A binder for this site on a bacterial HIT domain-containing protein faced a mixed chemical problem. The surface consisted largely of loops, in which hydrophobic side chains lay among charged ones and exposed peptide groups. Covering the hydrophobic parts releases water favorably, but any polar group buried along with them needs a new hydrogen-bond partner.

Target sequence: MDCLFCKIVAKDIPSQTIVETDHVIVIPDIAPKAKVHVLAIPKQHLVTFTDFTDDTKSIMGELTMAVKQAVQQLGIAESGYKVIVNNGRDGGQAVPHLHMHVLGGERVKGVT

Starting antibody Fv: VH: EVQLVESGGGLVKPGGSLKLSCAASGFTFSDYYMSWVRQTPEKRLEWVAMINPKGDKTYYPDSVKGRFTISRDNAKNTLYLQMSSLRSEDTAMYYCARLNALGSSDYWGQGTLVTVSA VL: DIQMTQSPASQSASLGESVTITCLASQTVGNVLAWYQQKPGKSPQLLIYAASNLADGVPSRFSGSGSGTKFSFKISSLQAEDFVSYYCQQSWNTPFTFGGGTKLEIK

Predicted complex (target, then binder):
Amino acid sequence: MDCLFCKIVAKDIPSQTIVETDHVIVIPDIAPKAKVHVLAIPKQHLVTFTDFTDDTKSIMGELTMAVKQAVQQLGIAESGYKVIVNNGRDGGQAVPHLHMHVLGGERVKGVT
Amino acid sequence: EVQLVESGGGLVKPGGSLKLSCAASGFTFSDYYMSWVRQTPEKRLEWVAMINPKGDKTYYPDSVKGRFTISRDNAKNTLYLQMSSLRSEDTAMYYCARLNALGSSDYWGQGTLVTVSA
Amino acid sequence: DIQMTQSPASQSASLGESVTITCLASQTVGNVLAWYQQKPGKSPQLLIYAASNLADGVPSRFSGSGSGTKFSFKISSLQAEDFVSYYCQQSWNTPFTFGGGTKLEIK
């Protein structure tokens, strides 16, 4: 499979794993935009929100719970964090595999 | 500060065996993929082994598969390379390297020389 | 295995000039490519990862670009300490192969 995140999930490309569950991996972003910047990535290859089906919708819950665990371990649960999902070209998605950016550890500049 | 110190190199005859060690300090060793990279006398860099943080997945090129074994002891912060059936083309400086995200080697030891000669 | 063809093998240049080194991959490596510098008698040091990201502490005169199969590494305004050897490496597929290296020499 020629997907970067699928190769990372398979452990064939190195990453530092912050959280790993049965369905999700959380890893640092290689070019962080905040003091804390991590990616929550479903192990199943979904590209954007429009790829969800009734059979895969529970993966959003799994992603949410992995983010909860990650922000607790990283010490940003109380100070706050921003979660961003970029979908497609106009959304700025650089890797065509669904992933949640989690940014914190400082004031994170927002959209509007 | 991150430090990687290799040891165990030396002169060995063809067909022989040698075990290299790499002592790691200044970072949480058990969080990182680690690798061995060698540099031949012709200055070619060759990746020769990689191991995941847990130590249960290992990766080799065909040129050393079956002869070299990478392993780690996370309690001792030590990486190993067991080499066997050594050949003259295995003569090289052997580096221990820490792998960052996407497999770039962000810290290297100073190397230990392995010479395979009759 | 992915072959990395690095060119040139050697390059002469003067202080203050710019040079470009190229790596060609035999198949796509996405952007998963690194550049290393090696001074004589020392181990390699990471300069650039993920094709274009400078490692910490690396001067901005170093840059990288490319994706897929063709990658470029550029040094602007060459300094005396830059006349050493450079290597690319892909880490998209094991084995994580290196280019053959480029030795940069002062004219």
């Amino acid at each position: 499979m020629d997907c970067l995140f699928c190769k990372i999930v398979a452990k064939d490309i190195p990453s530092q794993t912050i959280v790993e569950t049965d369905h999700v991996i959380v890893i640092p972003d290689i070019a962080p935009k905040a003091k804390v910047h991590v990616l929550a990535i479903p192990k199943q290859h979904l590209v954007t929100f429009t790829d969800f089906t009734d059979d895969t919708k529970s993966i959003m819950g799994e992603l949410t719970m992995a983010v909860k665990q990650a922000v607790q371990q990283l010490g940003i649960a109380e100070s706050g964090y921003k979660v961003i999902v970029n979908n497609g070209r106009d959304g700025g998605q650089a890797v065509p595999h669904l992933h949640m950016h989690v940014l914190g550890g400082e004031r994170v500049k927002g959209v509007t | 500060e991150v430090q990687l110190v290799e040891s165990g190199g030396g002169l060995v005859k063809p067909g022989g065996s040698l075990k290299l060690s790499c002592a790691a300090s200044g970072f949480t060793f058990s969080d990182y993929y680690m690798s061995w990279v060698r540099q031949t006398p012709e200055k070619r860099l060759e990746w020769v082994a990689m191991i995941n943080p847990k130590g249960d997945k290992t990766y080799y090129p065909d040129s050393v598969k079956g002869r070299f074994t990478i392993s780690r002891d996370n309690a001792k912060n030590t990486l190993y390379l067991q080499m066997s059936s050594l050949r003259s083309e295995d003569t090289a400086m052997y580096y221990c390297a820490r792998l960052n995200a996407l497999g770039s080697s962000d810290y290297w030891g100073q190397g230990t020389l392995v010479t395979v000669s009759a | 295995d992915i072959q990395m063809t690095q060119s040139p093998a050697s390059q002469s240049a003067s202080l203050g000039e710019s040079v470009t080194i190229t790596c060609l991959a035999s198949q796509t490596v996405g952007n998963v490519l690194a550049w290393y510098q090696q001074k004589p008698g020392k181990s390699p040091q990471l300069l650039i990862y993920a094709a274009s990201n400078l490692a910490d502490g690396v001067p901005s005169r170093f840059s990288g670009s490319g994706s897929g199969t063709k990658f470029s590494f550029k040094i602007s305004s060459l300094q005396a300490e830059d006349f050493v050897s450079y290597y690319c490496q892909q880490s998209w597929n094991t084995p994580f192969t290196f280019g053959g290296g480029t030795k940069l020499e002062i004219k």

All structures and binding effects described here were predicted by computation, not measured. Heavy- and light-chain residues carry the prefixes H: and L:, target residues carry none, and numbering is sequential along each chain.

In the starting model, H:Tyr33, H:Met50, H:Leu99 and L:Phe96 surrounded the target's Pro14, while H:Leu102 lay against Ile13 and Ile30. H:Tyr33 and H:Tyr59 hydrogen-bonded to the Lys11 backbone, and L:Tyr49 to that of Ile30. This design was the first lead, and each variant was built from and compared with the current lead.

## Variant 1: H:31, L:91, L:92

H:Asp31Phe, L:Ser91Gly and L:Trp92Leu came out far behind in the prediction. The variant could not be docked reliably, so its contacts were unknown. L:Trp92 in CDR-L3 had covered Asp2, Leu4, Lys7 and Ile13, whereas the other mutated residues only grazed the target. Leucine probably could not span the same patch as an indole, though that mutation was not tested alone.

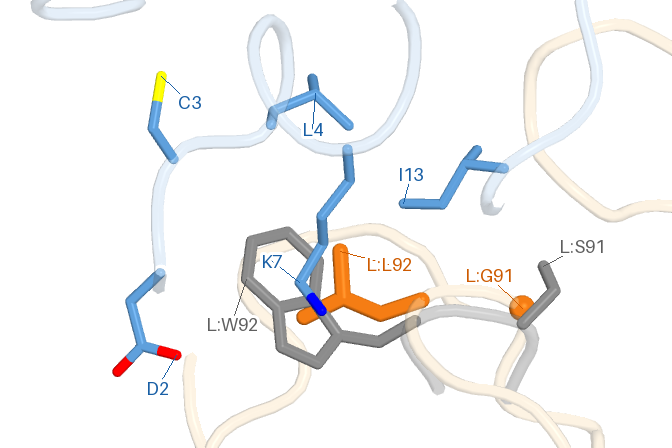
L:Trp92Leu and L:Ser91Gly overlaid on the lead's pose near Leu4, Lys7 and Ile13, with old side chains gray, new ones orange and target residues blue. The close-ups each come from a single predicted structure, whose polar contacts are dashed; a bond that most other predictions lack is treated as absent in the text.

## Variant 2: H:32, H:50, H:59, H:103

Combining H:Tyr32Ile, H:Met50Leu, H:Tyr59Asp and H:Gly103Glu left the prediction far behind, with no dependable binding geometry. H:Tyr32 had rested against Gln16, and H:Met50 against Pro14. Aspartate was probably too short to replace H:Tyr59's bond to the Lys11 backbone, and glutamate may have crowded Pro14 where only glycine had stood.

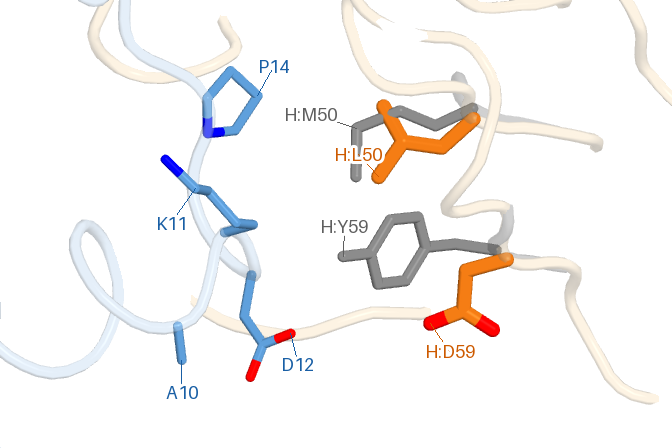
H:Tyr59Asp and H:Met50Leu overlaid on the lead's pose near Lys11, Asp12 and Pro14.

## Variant 3: H:32, H:33, H:102

The prediction put H:Tyr32Met, H:Tyr33Arg and H:Leu102Val far behind, and the placement was again uncertain. H:Tyr33 had offered a ring to Pro14 and a hydroxyl to the Lys11 backbone, a pairing that flexible, charged arginine would struggle to imitate. Valine also shortened the CDR-H3 side chain that had reached Ile13 and Ile30.

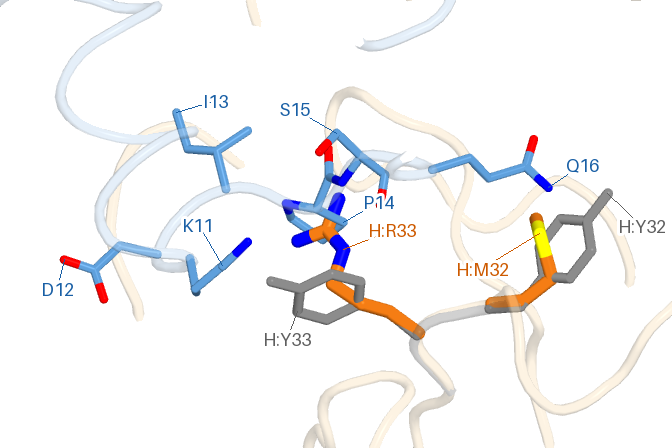
H:Tyr33Arg and H:Tyr32Met overlaid on the lead's pose near Lys11, Pro14 and Gln16.

## Variant 4: H:101, L:53

H:Ala101Ser with L:Asn53Arg came out ahead in the prediction and became the current lead. The CDR-L2 asparagine had only brushed Ala31, but arginine lay against it and hydrogen-bonded to the Ile30 backbone. Serine, like alanine, made only light contacts, and H:Leu102 lost its packing with Ile13. Arginine's longer reach was a plausible, though unisolated, source of the gain.

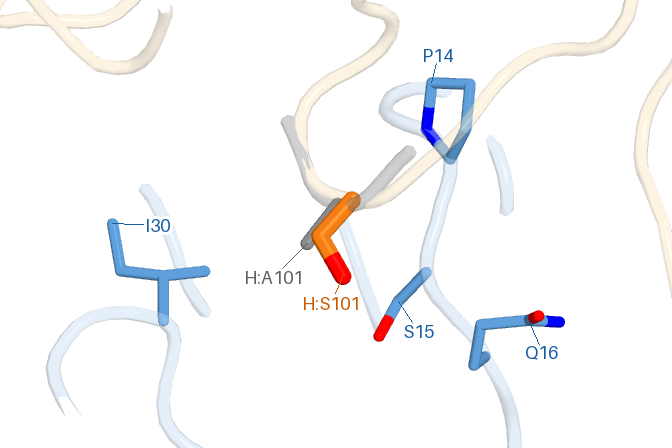
H:Ala101Ser beside Pro14, Ser15, Gln16 and Ile30.

## Variant 5: H:31, H:32, H:33, L:93

With H:Asp31Glu, H:Tyr32Phe, H:Tyr33Ala and L:Asn93Trp, the design fell far behind in the prediction. No trustworthy complex emerged. Alanine removed the ring and hydroxyl that H:Tyr33 had presented to Pro14 and Lys11, and tryptophan replaced the amide bonded to Lys7. Either loss could have mattered.

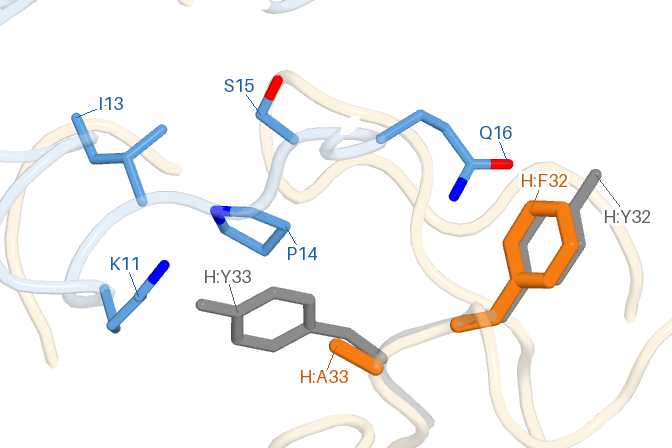
H:Tyr33Ala and H:Tyr32Phe overlaid on the lead's pose near Lys11, Pro14 and Gln16.

## Variant 6: H:103, L:53

H:Gly103Asp and L:Arg53Tyr finished far behind in the prediction, without a settled orientation. Tyrosine displaced the arginine that had reached Ile30 and Ala31, while aspartate put a charge near nonpolar Pro14. Since the starting design had docked without that arginine, crowding or charge burial at H:103 was a reasonable suspicion.

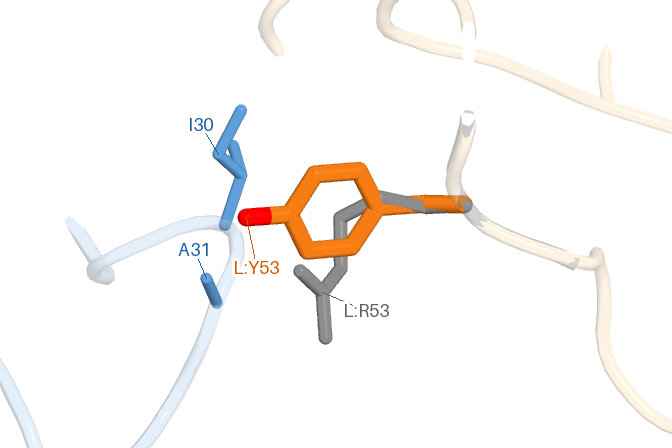
L:Arg53Tyr overlaid on the lead's pose near Ile30 and Ala31.

## Variant 7: H:100, H:103, L:92

H:Asn100Trp, H:Gly103Ser and L:Trp92Tyr also came out far behind in the prediction, and their contacts could not be assigned. The mutations added bulk to CDR-H3 near Pro14 and Gln16 and shrank the ring covering Leu4, Lys7 and Ile13. Even serine might have been too large at H:103, but the accompanying changes left that open.

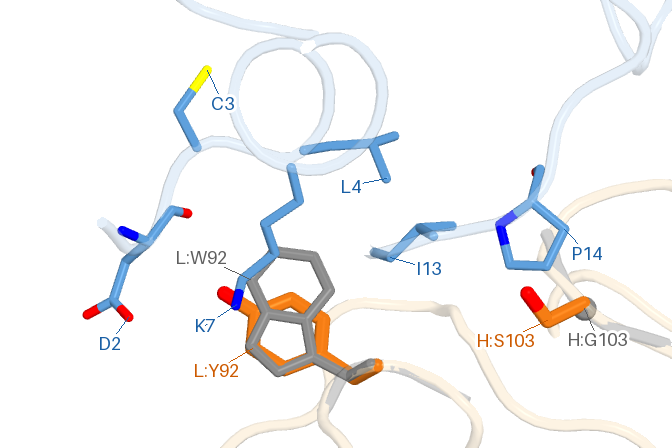
L:Trp92Tyr and H:Gly103Ser overlaid on the lead's pose near Leu4, Lys7, Ile13 and Pro14.

## Variant 8: H:52, H:100, L:31

H:Asn52Thr, H:Asn100Asp and L:Asn31Arg came out about level in the prediction, so the lead stayed. Threonine in CDR-H2 met Lys11, which asparagine had not steadily reached, while H:Lys57 traded its Lys11 packing for a bond to the Ala10 backbone. H:Asp100 grazed Pro14 and Gln16 as before, and L:Arg31 found no lasting partner. The gains and losses may have cancelled.

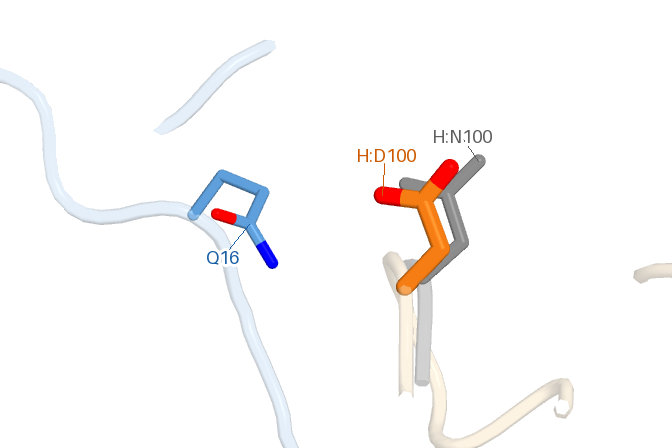
H:Asn100Asp near Gln16.

## Variant 9: H:52, L:31, L:52

The set H:Asn52Thr, L:Asn31Arg and L:Ser52Lys moved ahead in the prediction and was carried forward. Threonine again met Lys11, plausibly setting its methyl group against the lysine's hydrocarbon stem. This time H:Lys57 gained the Ala10 bond while keeping its Lys11 packing. Neither light-chain position touched the target steadily, before or after, so any contribution from them was unexplained.

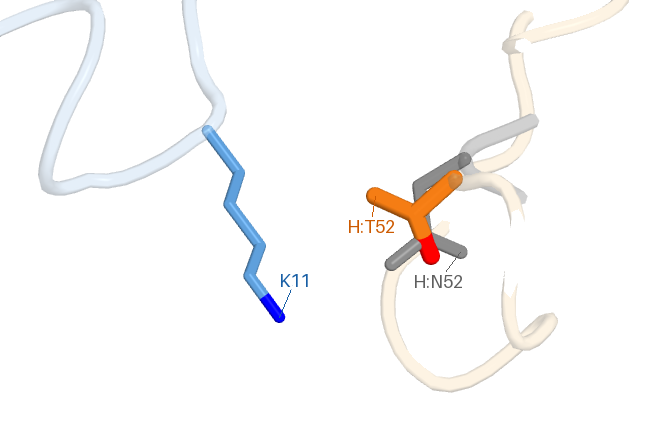
H:Asn52Thr beside Lys11.

## Variant 10: H:30, H:100

H:Ser30Lys paired with H:Asn100Asp came out behind in the prediction. H:30 stayed clear of the target, and H:100 kept its slight contact with Pro14 and Gln16. Elsewhere, L:Arg53 lost its bond to the Ile30 backbone, perhaps through a small shift in pose. The local contacts did not explain the setback.

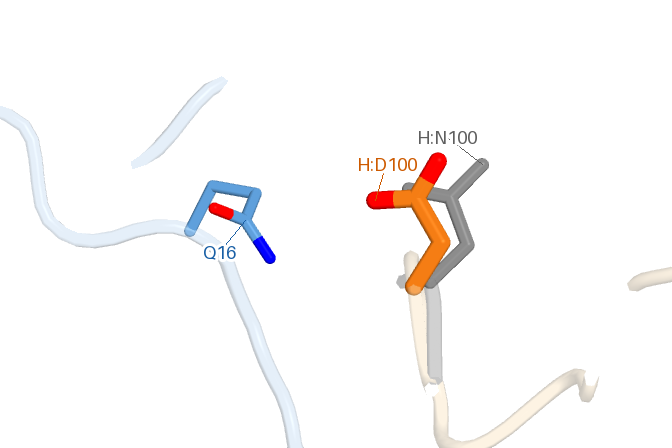
H:Asn100Asp near Gln16.

## Variant 11: H:100, H:104, H:106, L:30

In the prediction, H:Asn100Asp, H:Ser104Ala, H:Asp106Ala and L:Gly30Asp came out ahead, giving a new lead. H:Asp100 now brushed Ser15 in place of Gln16, and the other mutated positions remained without steady contacts. The larger change was in CDR-H1, where unmutated H:Asp31 packed and hydrogen-bonded with Gln16 and formed a backbone-to-backbone bond with Thr17. H:Tyr59 gave up contacts it had acquired with Asp12.

The mutations may have worked indirectly, by reseating the loops. H:Asn100Asp had now accompanied level, worse and better predictions, so it could not be credited alone.

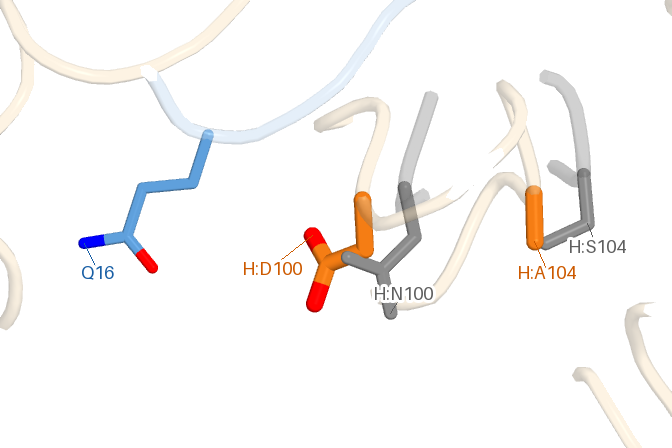
H:Asn100Asp and H:Ser104Ala near Gln16.

## Variant 12: H:31, H:99, L:53

H:Asp31Trp, H:Leu99Ile and L:Arg53Met fell behind in the prediction. Tryptophan spread over Gln16, Thr17, Ile18 and Leu74, keeping the Thr17 bond and exchanging the Gln16 bond for one to Gln73. Isoleucine still met Pro14, and methionine still met Ala31. However, H:Tyr33 lost its Lys11 bond, H:Thr52 left Lys11, and H:Leu102 moved from a recently gained Leu4 contact to Ile13. New contacts, including CDR-H3 backbone bonds to Ser15 and Gln16, apparently did not repay these disturbances.

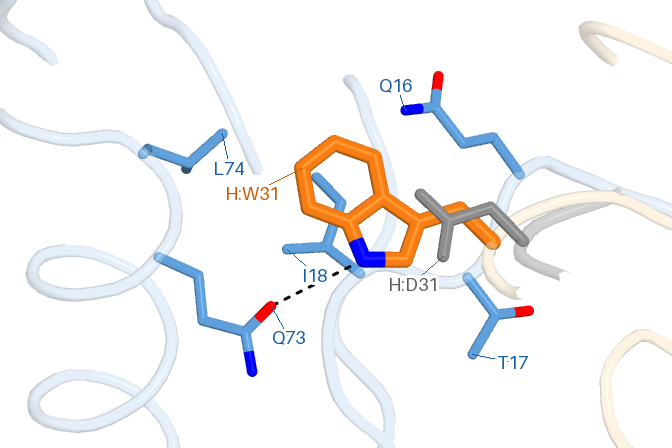
H:Asp31Trp beside Gln16, Thr17, Ile18, Gln73 and Leu74.

## Variant 13: H:102, L:49

Introducing H:Leu102Ile and L:Tyr49Asn put the design behind in the prediction. Isoleucine kept the Ile30 contact and the backbone bond to Pro14, but touched Ile13 instead of Leu4. At framework position L:49, asparagine only skimmed Ile30 and seemed too short to make tyrosine's bond to its backbone. Closer packing of H:Ser101 against Ile30 did not compensate.

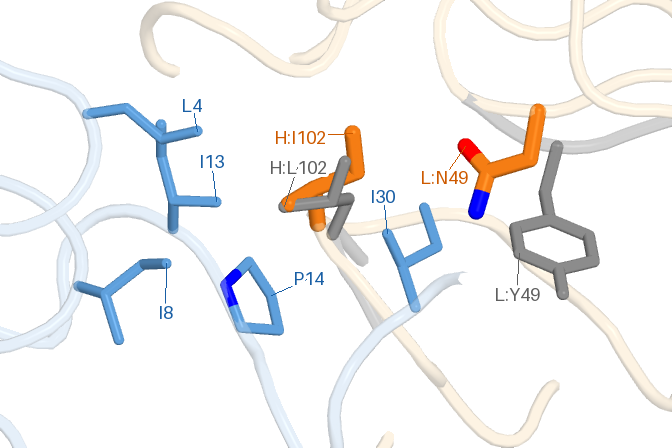
H:Leu102Ile and L:Tyr49Asn near Leu4, Ile13, Pro14 and Ile30.

## Variant 14: H:102, L:31

H:Leu102Lys and L:Arg31Ile trailed the current lead in the prediction. Lysine preserved leucine's contacts with Leu4, Ile30 and Pro14, but brought a charge into hydrophobic surroundings, probably at a desolvation cost. Neighboring H:Gly103 lost its own backbone bond to Pro14, although H:Ser101 and L:Tyr49 gained packing with Ile30. L:Ile31 lacked the light contacts that arginine had by then made with Leu4, Ile30 and Val95.

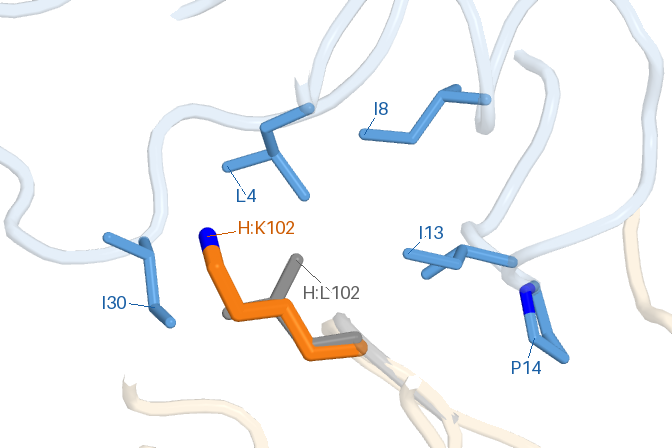
H:Leu102Lys among Leu4, Ile8, Ile13, Pro14 and Ile30.

## Variant 15: H:99, H:100, H:102, L:93

Together, H:Leu99Gln, H:Asp100Gln, H:Leu102Met and L:Asn93Arg came out behind in the prediction. H:Gln99 still met Pro14, but with a polar side chain, and H:Gln100 remained peripheral. Methionine covered Leu4 and Ile30 yet lost the backbone bond to Pro14. L:Arg93 gave up asparagine's bond to Lys7, possibly repelled by the like charge, and H:Asp31 lost its Gln16 packing.

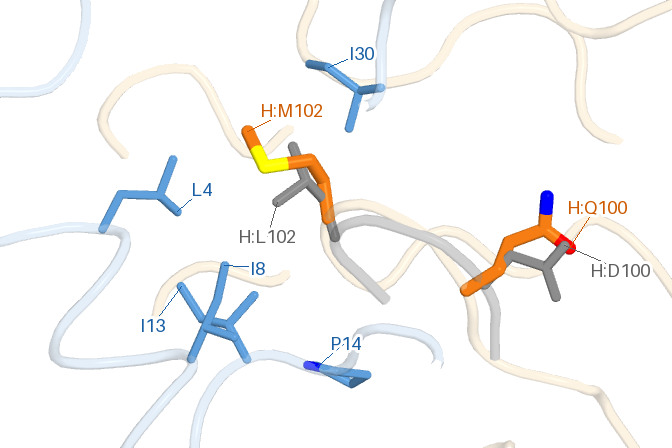
H:Leu102Met and H:Asp100Gln near Leu4, Ile13, Pro14 and Ile30.

## Variant 16: H:31, L:91

The prediction placed H:Asp31Val with L:Ser91Trp behind. Valine, with no polar side-chain group, lost aspartate's hold on Gln16 and merely grazed Thr17. Tryptophan reached Pro14, where serine had only brushed Ile13, and H:Tyr59 regained Asp12. Meanwhile, the bonds from H:Tyr32 to Gln16 and H:Tyr33 to Lys11 disappeared, as did H:Leu102's Leu4 contact. The extra bulk beside Pro14 may have displaced established partners.

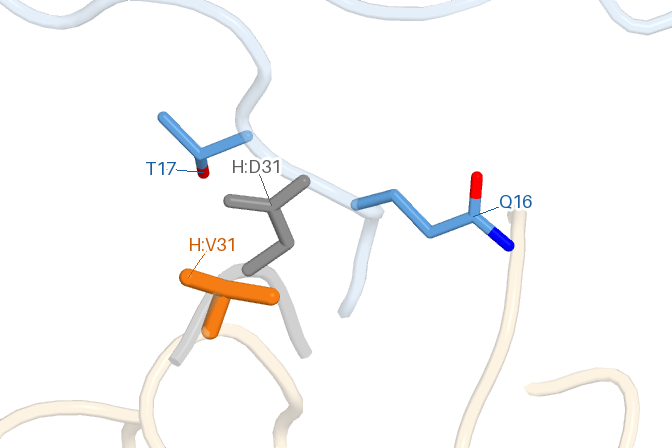
H:Asp31Val near Gln16 and Thr17.

## Variant 17: H:101, L:93

H:Ser101Phe and L:Asn93Leu ended up behind in the prediction. Phenylalanine lay firmly against Ile30, which serine had touched lightly, but leucine could not hydrogen-bond to Lys7. H:Asp31 lost its contacts with Gln16 and Thr17, while Asp12 gained a salt bridge from H:Lys57 and contacts from H:Tyr59. This reversed the exchange seen in variant 11, suggesting that engaging Gln16 and Thr17 was worth more than engaging Asp12.

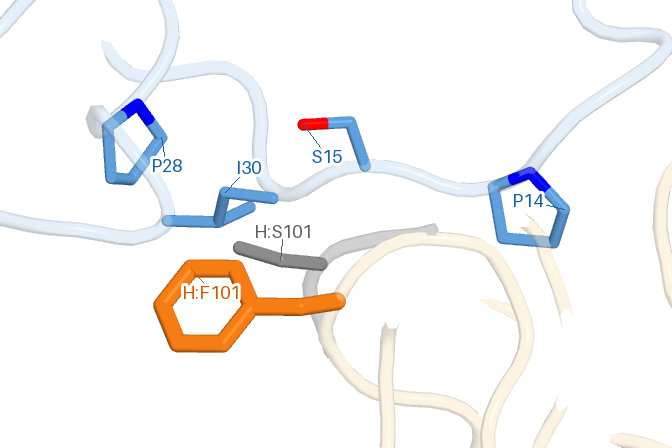
H:Ser101Phe beside Pro14, Ser15, Pro28 and Ile30.

## What the predictions favored

Variant 11 was the best design overall, far ahead of the start in the prediction and with a confidently modelled interface. It carried H:Asn52Thr, H:Asn100Asp, H:Ala101Ser, H:Ser104Ala, H:Asp106Ala, L:Gly30Asp, L:Asn31Arg, L:Ser52Lys and L:Asn53Arg.

Final sequences: VH: EVQLVESGGGLVKPGGSLKLSCAASGFTFSDYYMSWVRQTPEKRLEWVAMITPKGDKTYYPDSVKGRFTISRDNAKNTLYLQMSSLRSEDTAMYYCARLDSLGASAYWGQGTLVTVSA VL: DIQMTQSPASQSASLGESVTITCLASQTVDRVLAWYQQKPGKSPQLLIYAAKRLADGVPSRFSGSGSGTKFSFKISSLQAEDFVSYYCQQSWNTPFTFGGGTKLEIK

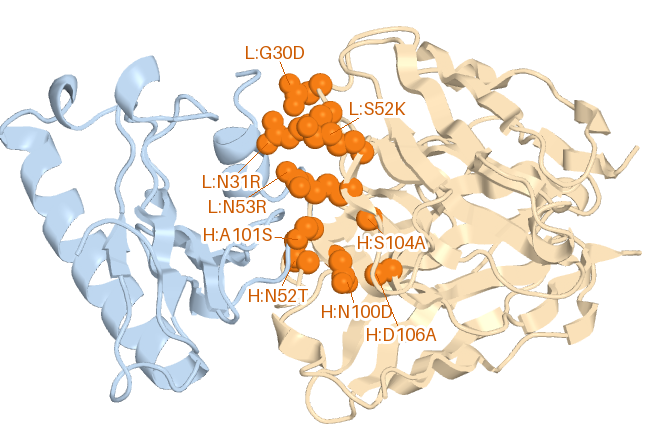
The final complex, with the target pale blue, the binder pale orange and side chains that differ from the start as orange spheres.

Because mutations always came in groups, preferences at individual positions remained inferences. The predictions favored keeping Pro14 enclosed by the aromatic and nonpolar side chains of H:Tyr33, H:Met50, H:Leu99 and L:Phe96. They also favored leucine at H:102 against Leu4 and Ile30, glycine at H:103 with both backbones bonded to Pro14, and a broad tryptophan at L:92 over Leu4, Lys7 and Ile13.

Around this core, the preferred design used tyrosines at H:33, H:59 and L:49 to reach the Lys11 and Ile30 backbones. Short polar side chains served Gln16 from H:Asp31 and Lys7 from L:Asn93, while H:Thr52 and H:Lys57 flanked Lys11 and L:Arg53 reached Ala31.

The predictions argued against shrinking the aromatic anchors, adding a side chain at H:103, placing charge at H:102, or adding bulky rings at the expense of existing hydrogen bonds. They favored modest changes around an intact core.